The target is a WGR domain-containing protein from Alcaligenaceae.

Target sequence: METRTVNGFRVRCAVAADGDRKYRVQVWTRKIGVNAPEKCWTMAGARTFNSQDEAERNCRQLFQGIRGVRYNGEPEYSHN

Starting antibody Fv, numbered sequentially along each chain: VH: QVQLQESGPGLVKPSQTLSLTCSFSGFSLSTSLMGVGWIRQPSGKGLEWLAYIYYRDDKSYNPSLKSRLTISKDTSKNQVSLKITSVTAADTAVYFCARDYDDLFDYWGQGTLVTVSS VL: DIQMTQSTSSLSASVGDRVTITCRASQRINSFVAWYQQKPGKAVKLLIYSANKLQSGVPSRFSGSGSGTDYTLTISSLQQEDFATYFCQQFFETPFTFGQGTKLEIK

The predicted pose of the binder on its target:
Amino acid sequence: METRTVNGFRVRCAVAADGDRKYRVQVWTRKIGVNAPEKCWTMAGARTFNSQDEAERNCRQLFQGIRGVRYNGEPEYSHN
Amino acid sequence: QVQLQESGPGLVKPSQTLSLTCSFSGFSLSTSLMGVGWIRQPSGKGLEWLAYIYYRDDKSYNPSLKSRLTISKDTSKNQVSLKITSVTAADTAVYFCARDYDDLFDYWGQGTLVTVSS
Amino acid sequence: DIQMTQSTSSLSASVGDRVTITCRASQRINSFVAWYQQKPGKAVKLLIYSANKLQSGVPSRFSGSGSGTDYTLTISSLQQEDFATYFCQQFFETPFTFGQGTKLEIK
Repeated sequence: METRTVNGFRVRCAVAADGDRKYRVQVWTRKIGVNAPEKCWTMAGARTFNSQDEAERNCRQLFQGIRGVRYNGEPEYSHN
Repeated sequence: QVQLQESGPGLVKPSQTLSLTCSFSGFSLSTSLMGVGWIRQPSGKGLEWLAYIYYRDDKSYNPSLKSRLTISKDTSKNQVSLKITSVTAADTAVYFCARDYDDLFDYWGQGTLVTVSS
Repeated sequence: DIQMTQSTSSLSASVGDRVTITCRASQRINSFVAWYQQKPGKAVKLLIYSANKLQSGVPSRFSGSGSGTDYTLTISSLQQEDFATYFCQQFFETPFTFGQGTKLEIK
């Protein structure tokens, strides 16, 4: 599982099961240096996927497209 | 008392794989926010961050070296390993491991020299 | 990638002097900077994190300041044991990057 630091937040993307043979992508962000809890972010209207491999490819693309993180921990995406 | 110790081969031939081990005590990689990072320093030069690995097995690699790097952990042995494939003279450096707590490198090992030479 | 620049590579000073070491980031890093001390043959030591917070066990003569792109490490009264090389590091984004170092030498 890949992780990065963006704007003072540690960021990871994960695939979570969302029912029988369904998967969704989650982005987790955590402010560093202050022992803060992680926050989970899911885009409004986010897709579910019927295969784990497809979800993982989308996860990697979404992860690479994170260009910043807002003060509240919300990720900012390319071409939003 | 937090302590880290690097071990490596000392001398590696070009094109081979460099394997490094960080053995540590005084903390566990099962603890939240806990990780280990690798940093290197060529002779007379600055520090270069290579990779880190965290308690969830989350990993990050320096993009300039990512295709050649593999980091792994053995939580039960309190060890972290780094492999660097296809080494050249540019990989000659002192290699440090450091504890990465809450994304800060707060305790470092003393370093181990690796020389890449024919 | 964020470039960290320490424009002074070496600095001569005497015991008792006030010493300031500077570091400039290629973009704003919102105080996500750490300072390290390195002596030959010894483990690197974290001195300052988050621009101005003193690490536990570090003498109070060390302090940090700055904002935006410009940061400083200050030693208020230099001691014999402070002759070393000092590095800044940004932890605002990966890849983490370090300054080239400033070597503090006895005058």

All structures and binding effects described here are computed predictions, not experimental measurements.

After the replacement of E by N at light position 93, the predicted affinity for the target is higher. In the starting design, this CDR-L3 glutamate only grazes target T5 and N7. The shorter, neutral asparagine forms a hydrogen bond to the backbone of target N7, which probably accounts for the gain, although a backbone hydrogen bond between heavy D102 and target G33 is lost. This variant becomes the parent.

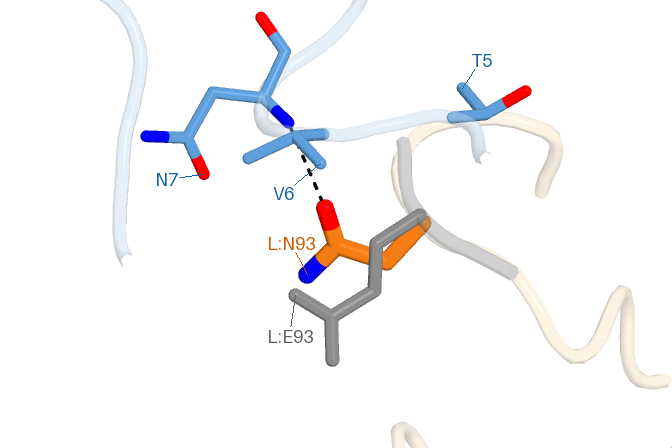
E to N at light position 93, with the old side chain in gray, the new one in orange and target T5, V6 and N7 in blue. These views use one predicted model apiece and draw its polar contacts as dashes; the text counts only contacts that most of the models share.

If the parent is given L to E at heavy position 33, it is expected to bind the target worse. The CDR-H1 leucine rests against target R30 and N35, and glutamate trades that packing for a salt bridge with R30. The charge pair apparently does not repay the lost nonpolar contact and the cost of taking a carboxylate out of water. Leucine stays.

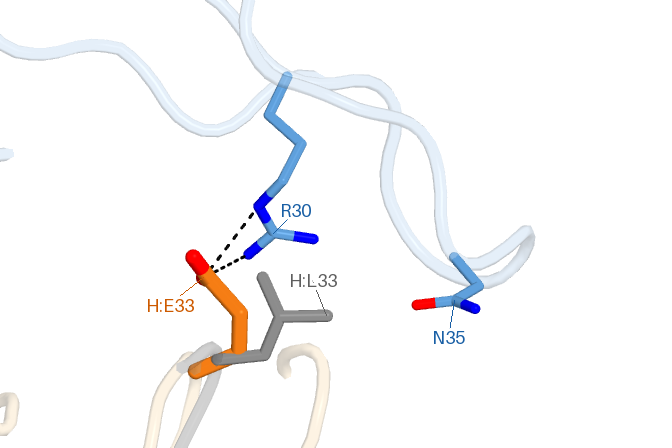
L to E at heavy position 33, beside target R30 and N35.

With S to A installed at heavy position 60, the variant is predicted to be an inferior binder. The CDR-H2 serine lies against target T3 and hydrogen bonds to its backbone, whereas alanine has no hydroxyl and hardly reaches it. Nearby heavy residues gain hydrogen bonds to target M1 and T3, but heavy Y52 loses its packing on T3, and heavy R56 loses both its packing on target R12 and its salt bridge with target E38. The hydroxyl may help seat the whole loop, and the parent keeps it.

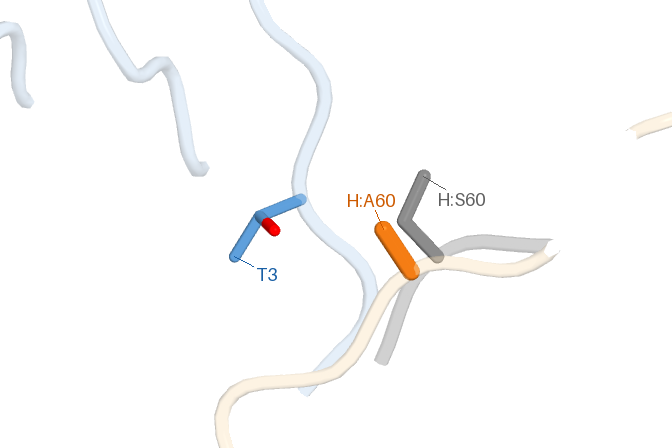
S to A at heavy position 60, beside target T3.

In our computational screen, D to G at heavy position 58 is predicted to weaken binding. This CDR-H2 aspartate presses against target T3, while glycine only brushes target M1 and T3. Heavy Y52 and S60 also stop packing against T3, and heavy D103 exchanges its salt bridge with target R30 for a hydrogen bond to target T5. Removing the side chain plausibly leaves a gap and a looser loop. The parent is unchanged.

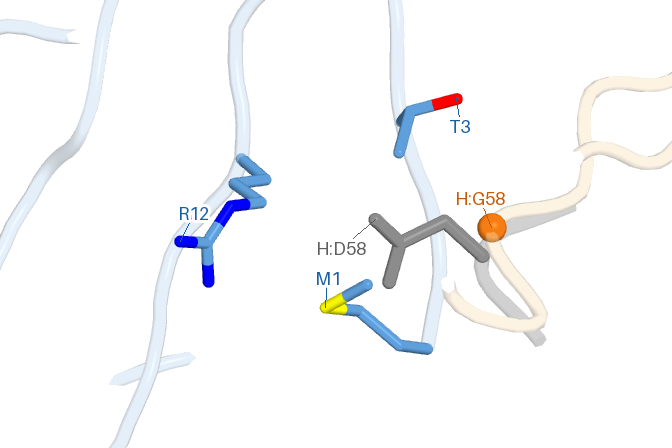
D to G at heavy position 58, with target M1, T3 and R12.

After F to T at light position 91, the predicted affinity is much lower. The CDR-L3 phenylalanine covers target I32, a hydrophobic loop residue also contacted by light F32. The threonine variant cannot be placed reliably on the target, so its contacts are unknown, but a small polar side chain is unlikely to supply the same nonpolar surface. Phenylalanine is retained.

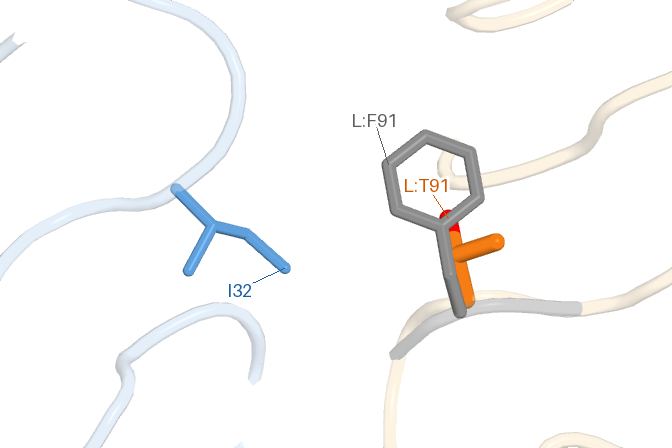
F to T at light position 91 near target I32, with the variant laid onto the parent's pose.

If the parent is given F to D at light position 96, it is expected to bind far worse. This CDR-L3 ring sits against T5 in a target strand, and with aspartate no dependable model of the complex emerges. The likely problem is that a broad packing surface gives way to a small, charged group that prefers water. The replacement is dropped.

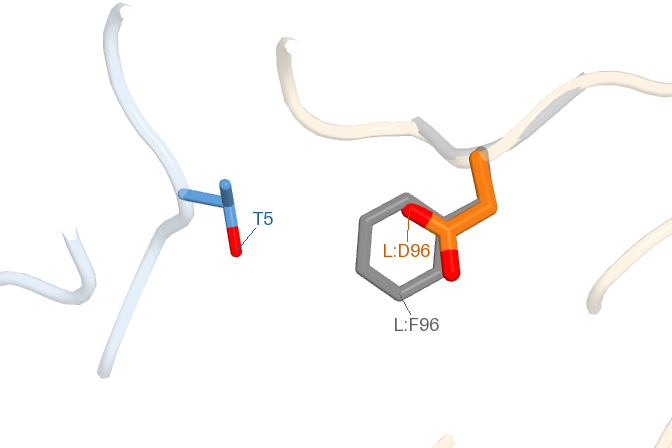
F to D at light position 96 near target T5, with the variant laid onto the parent's pose.

With D to N installed at heavy position 102, the variant is predicted to be a far inferior binder. The CDR-H3 aspartate forms a salt bridge with target R30, lies against G33 and hydrogen bonds to the target backbone at G33, V34 and N35. Asparagine is almost the same size, yet the variant has no well-defined binding position. This suggests that the site needs the carboxylate itself, which can pair with arginine while accepting hydrogen bonds from backbone amides. Aspartate stays.

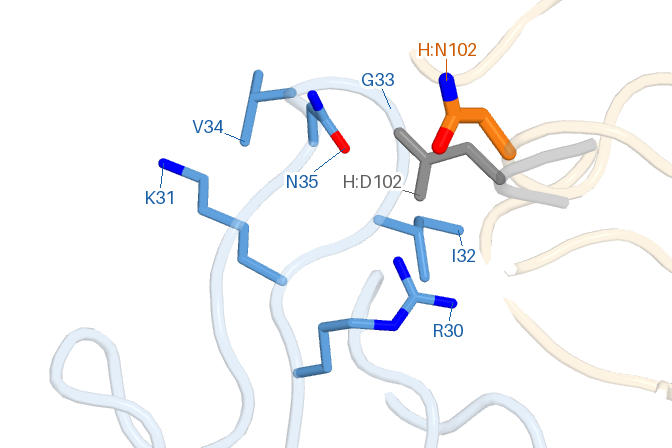
D to N at heavy position 102 near target R30 through N35, with the variant laid onto the parent's pose.

In the screen, L to Y at heavy position 33 is predicted to weaken binding. Tyrosine keeps the leucine's packing against target R30 but not against N35. Heavy D103 also loses its salt bridge with R30, although it gains a hydrogen bond to target T5 and heavy D102 gains contact with target I32. The larger ring may disturb the arrangement around the arginine, and it is not carried forward.

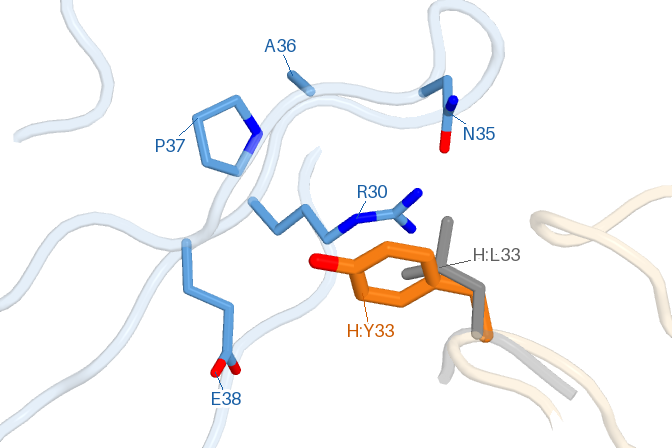
L to Y at heavy position 33, with target R30 and N35 through E38.

After S to R at heavy position 32, the modelled affinity is higher. The CDR-H1 serine has no consistent contact with the target, but arginine is long enough to hydrogen bond to target N35 and the backbone of A36. The backbone hydrogen bond between heavy D102 and target G33 also returns. These gains appear to outweigh placing a positive charge near target R30. The variant, which also carries light N93, becomes the parent.

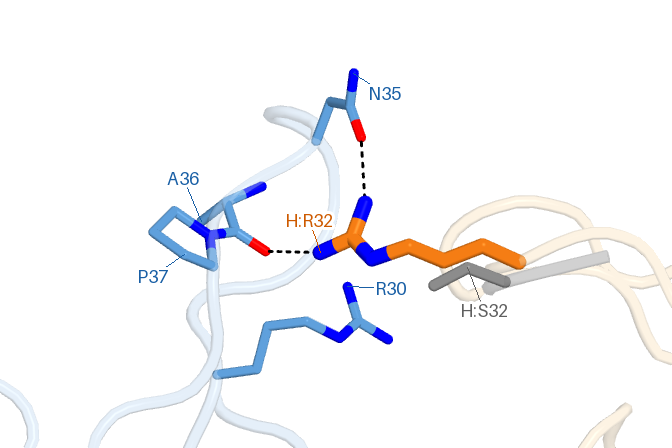
S to R at heavy position 32, with target R30, N35, A36 and P37.

If this parent is given R to L at heavy position 32, it is expected to bind worse. Leucine removes the like charge near target R30, but its side chain cannot hydrogen bond to N35 or A36 and finds no lasting contact of its own. That supports the view that the arginine helps through its reach and polar tip. Arginine stays.

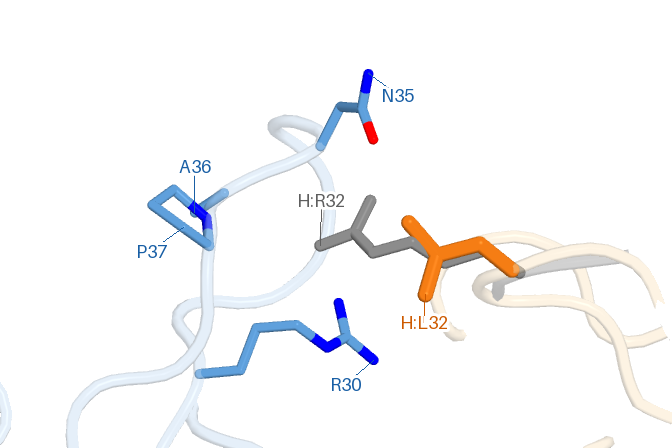
R to L at heavy position 32, with target R30, N35, A36 and P37.

With T to L installed at light position 94, the variant is predicted to be a much poorer binder. The CDR-L3 threonine packs against target T5, pairs with it backbone to backbone, and adds a side-chain hydrogen bond to its backbone. Leucine keeps the pairing and packs against both target R4 and T5, but lacks the hydroxyl. The extra packing seems a poor substitute for that bond, and threonine's branched shape may also suit the strand-like pairing. The parent keeps threonine.

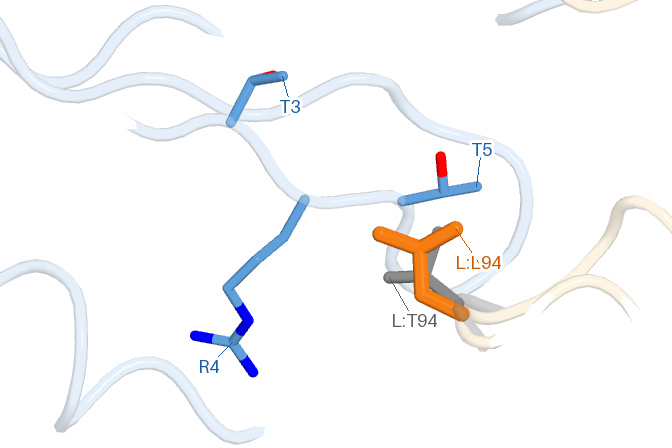
T to L at light position 94, with target T3, R4 and T5.

In the screen, L to D at heavy position 33 is predicted to weaken binding greatly. Like glutamate, aspartate gives up packing on target R30 and N35 for a salt bridge with R30. Here heavy D103 also loses its own bridge to R30, heavy D102 its backbone pairing with target G33, and heavy Y52 its packing on target R10. The added acid may compete for an arginine that CDR-H3 already serves. It is not kept.

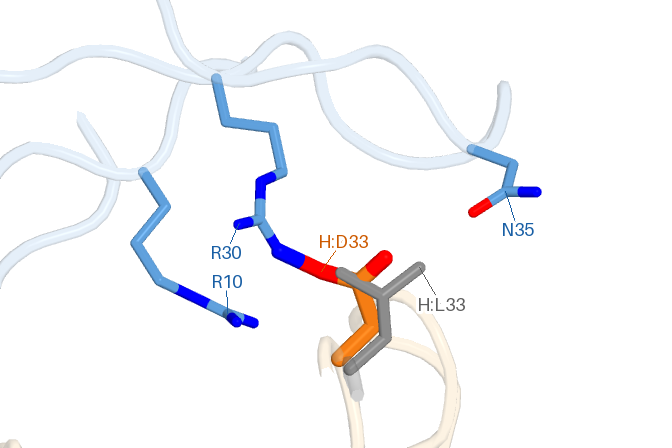
L to D at heavy position 33, with target R10, R30 and N35.

After L to Q at heavy position 33, the computed affinity is much lower. Glutamine loses the packing against target R30 and N35 and hydrogen bonds to the backbone of target A36, while heavy R32 loses its bonds to N35 and A36. Since glutamine is neutral, charge alone is unlikely to explain the losses at this position. Leucine, which stays, seems to fit without disturbing its neighbours.

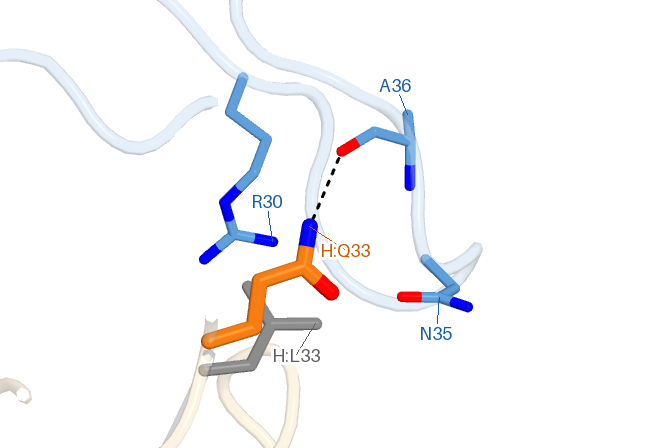
L to Q at heavy position 33, with target R30, N35 and A36.

If the parent is given Y to D at heavy position 54, it is expected to bind the target better. The CDR-H2 tyrosine leans on target R10 and hydrogen bonds to it, and aspartate replaces these contacts with a salt bridge. At this position, a complementary charge appears to be worth more than the ring's packing. The variant becomes the parent, keeping light N93 and heavy R32.

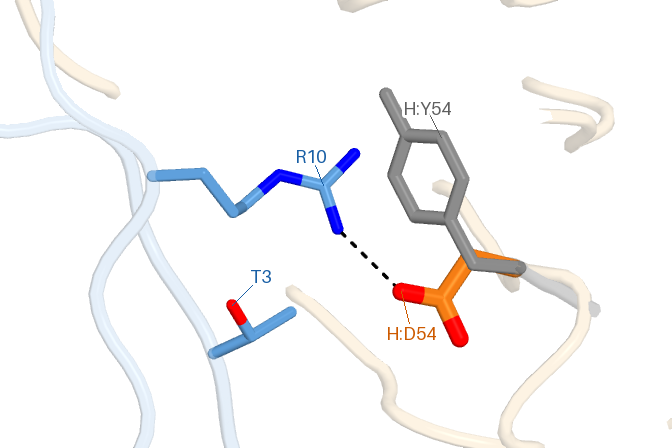
Y to D at heavy position 54, with target T3 and R10.

With D to L installed at heavy position 58, the variant is predicted to be a roughly equivalent binder. Leucine keeps the aspartate's contact with target T3 and extends to M1 and R12, while heavy R56 stops packing against R12. Taken with the glycine variant, this suggests that having a side chain against T3 matters more than its charge. The parent retains aspartate.

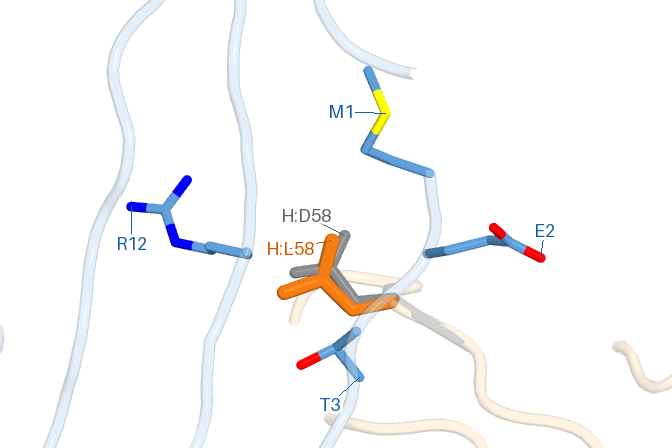
D to L at heavy position 58, with target M1, E2, T3 and R12.

In the screen, T to Y at light position 94 is predicted to weaken binding sharply. The binder adopts a different pose, in which the threonine's hydrogen bonds and packing with target T5 are gone and tyrosine only skims target K39. The ring is probably too large for the close approach that backbone pairing requires. Threonine again stays.

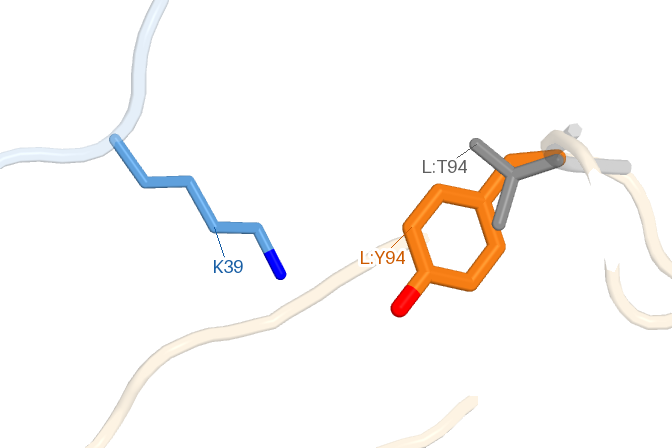
T to Y at light position 94 near target K39, with the parent laid onto the variant's pose.

After D to S at heavy position 103, the predicted affinity is far lower. In the parent, this CDR-H3 aspartate forms salt bridges with target R10 and R30 and rests against I32. With serine the binder shifts, leaving that residue in only marginal contact with target Y71 and N72. Heavy R32 loses its bond to target A36, heavy L33 its packing on N35, and heavy D54 its bridge to R10. The aspartate appears to hold the wider interface in register and is retained.

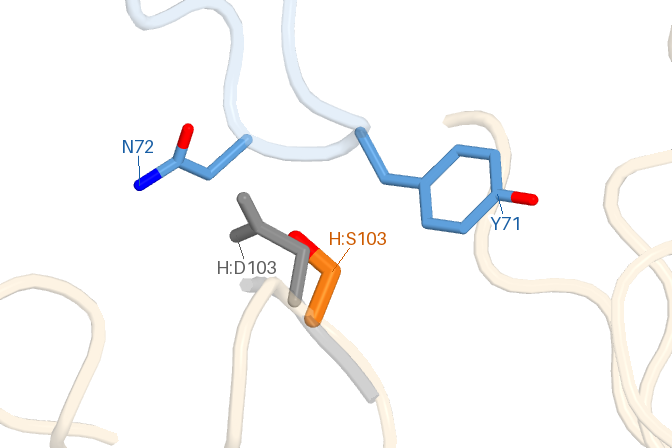
D to S at heavy position 103 near target Y71 and N72, with the parent laid onto the variant's pose.

The best design overall combines E to N at light position 93, S to R at heavy position 32 and Y to D at heavy position 54. It is predicted to bind far better than the starting design, and its interface is modelled with confidence.

Final sequence: VH: QVQLQESGPGLVKPSQTLSLTCSFSGFSLSTRLMGVGWIRQPSGKGLEWLAYIDYRDDKSYNPSLKSRLTISKDTSKNQVSLKITSVTAADTAVYFCARDYDDLFDYWGQGTLVTVSS VL: DIQMTQSTSSLSASVGDRVTITCRASQRINSFVAWYQQKPGKAVKLLIYSANKLQSGVPSRFSGSGSGTDYTLTISSLQQEDFATYFCQQFFNTPFTFGQGTKLEIK

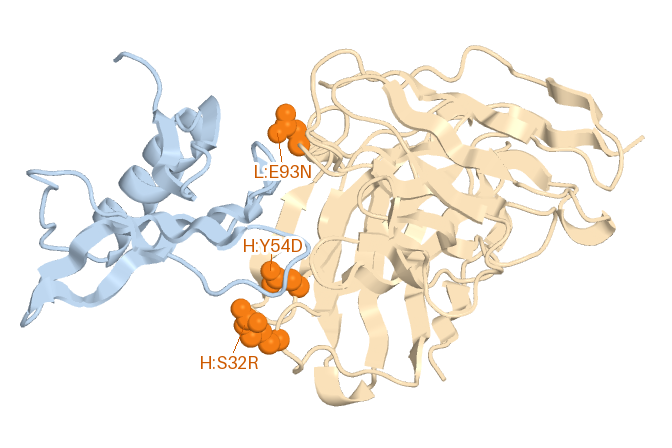
The final complex, with the target in pale blue, the binder in pale orange and the side chains that differ from the start as orange spheres.

The predictions favor well-placed acids facing target R10 and R30. Heavy D102 engages R30 and the backbone of the loop that follows it, heavy D103 bridges both arginines, and heavy D54 pairs with R10, as does the untested heavy D100. Neutral replacements at heavy 102 and 103 are very costly. A salt bridge is no guarantee of improvement, however: heavy 33 favors leucine over either acid, and over glutamine or tyrosine. Beside it, heavy 32 favors arginine, a long hydrogen bond donor that reaches target N35 and A36.

Along the target's N-terminal stretch, the predictions favor compact polar side chains that bond to its backbone: heavy S60 at target T3, light T94 at target T5 and light N93 at target N7. Heavy 58 accepts aspartate or leucine but fares worse with glycine. Large nonpolar surfaces are favored at light F91 and F96, against target I32 and T5 respectively. The modelled results argue strongly against exchanging those rings for small polar or charged residues, and against adding bulk at light 94.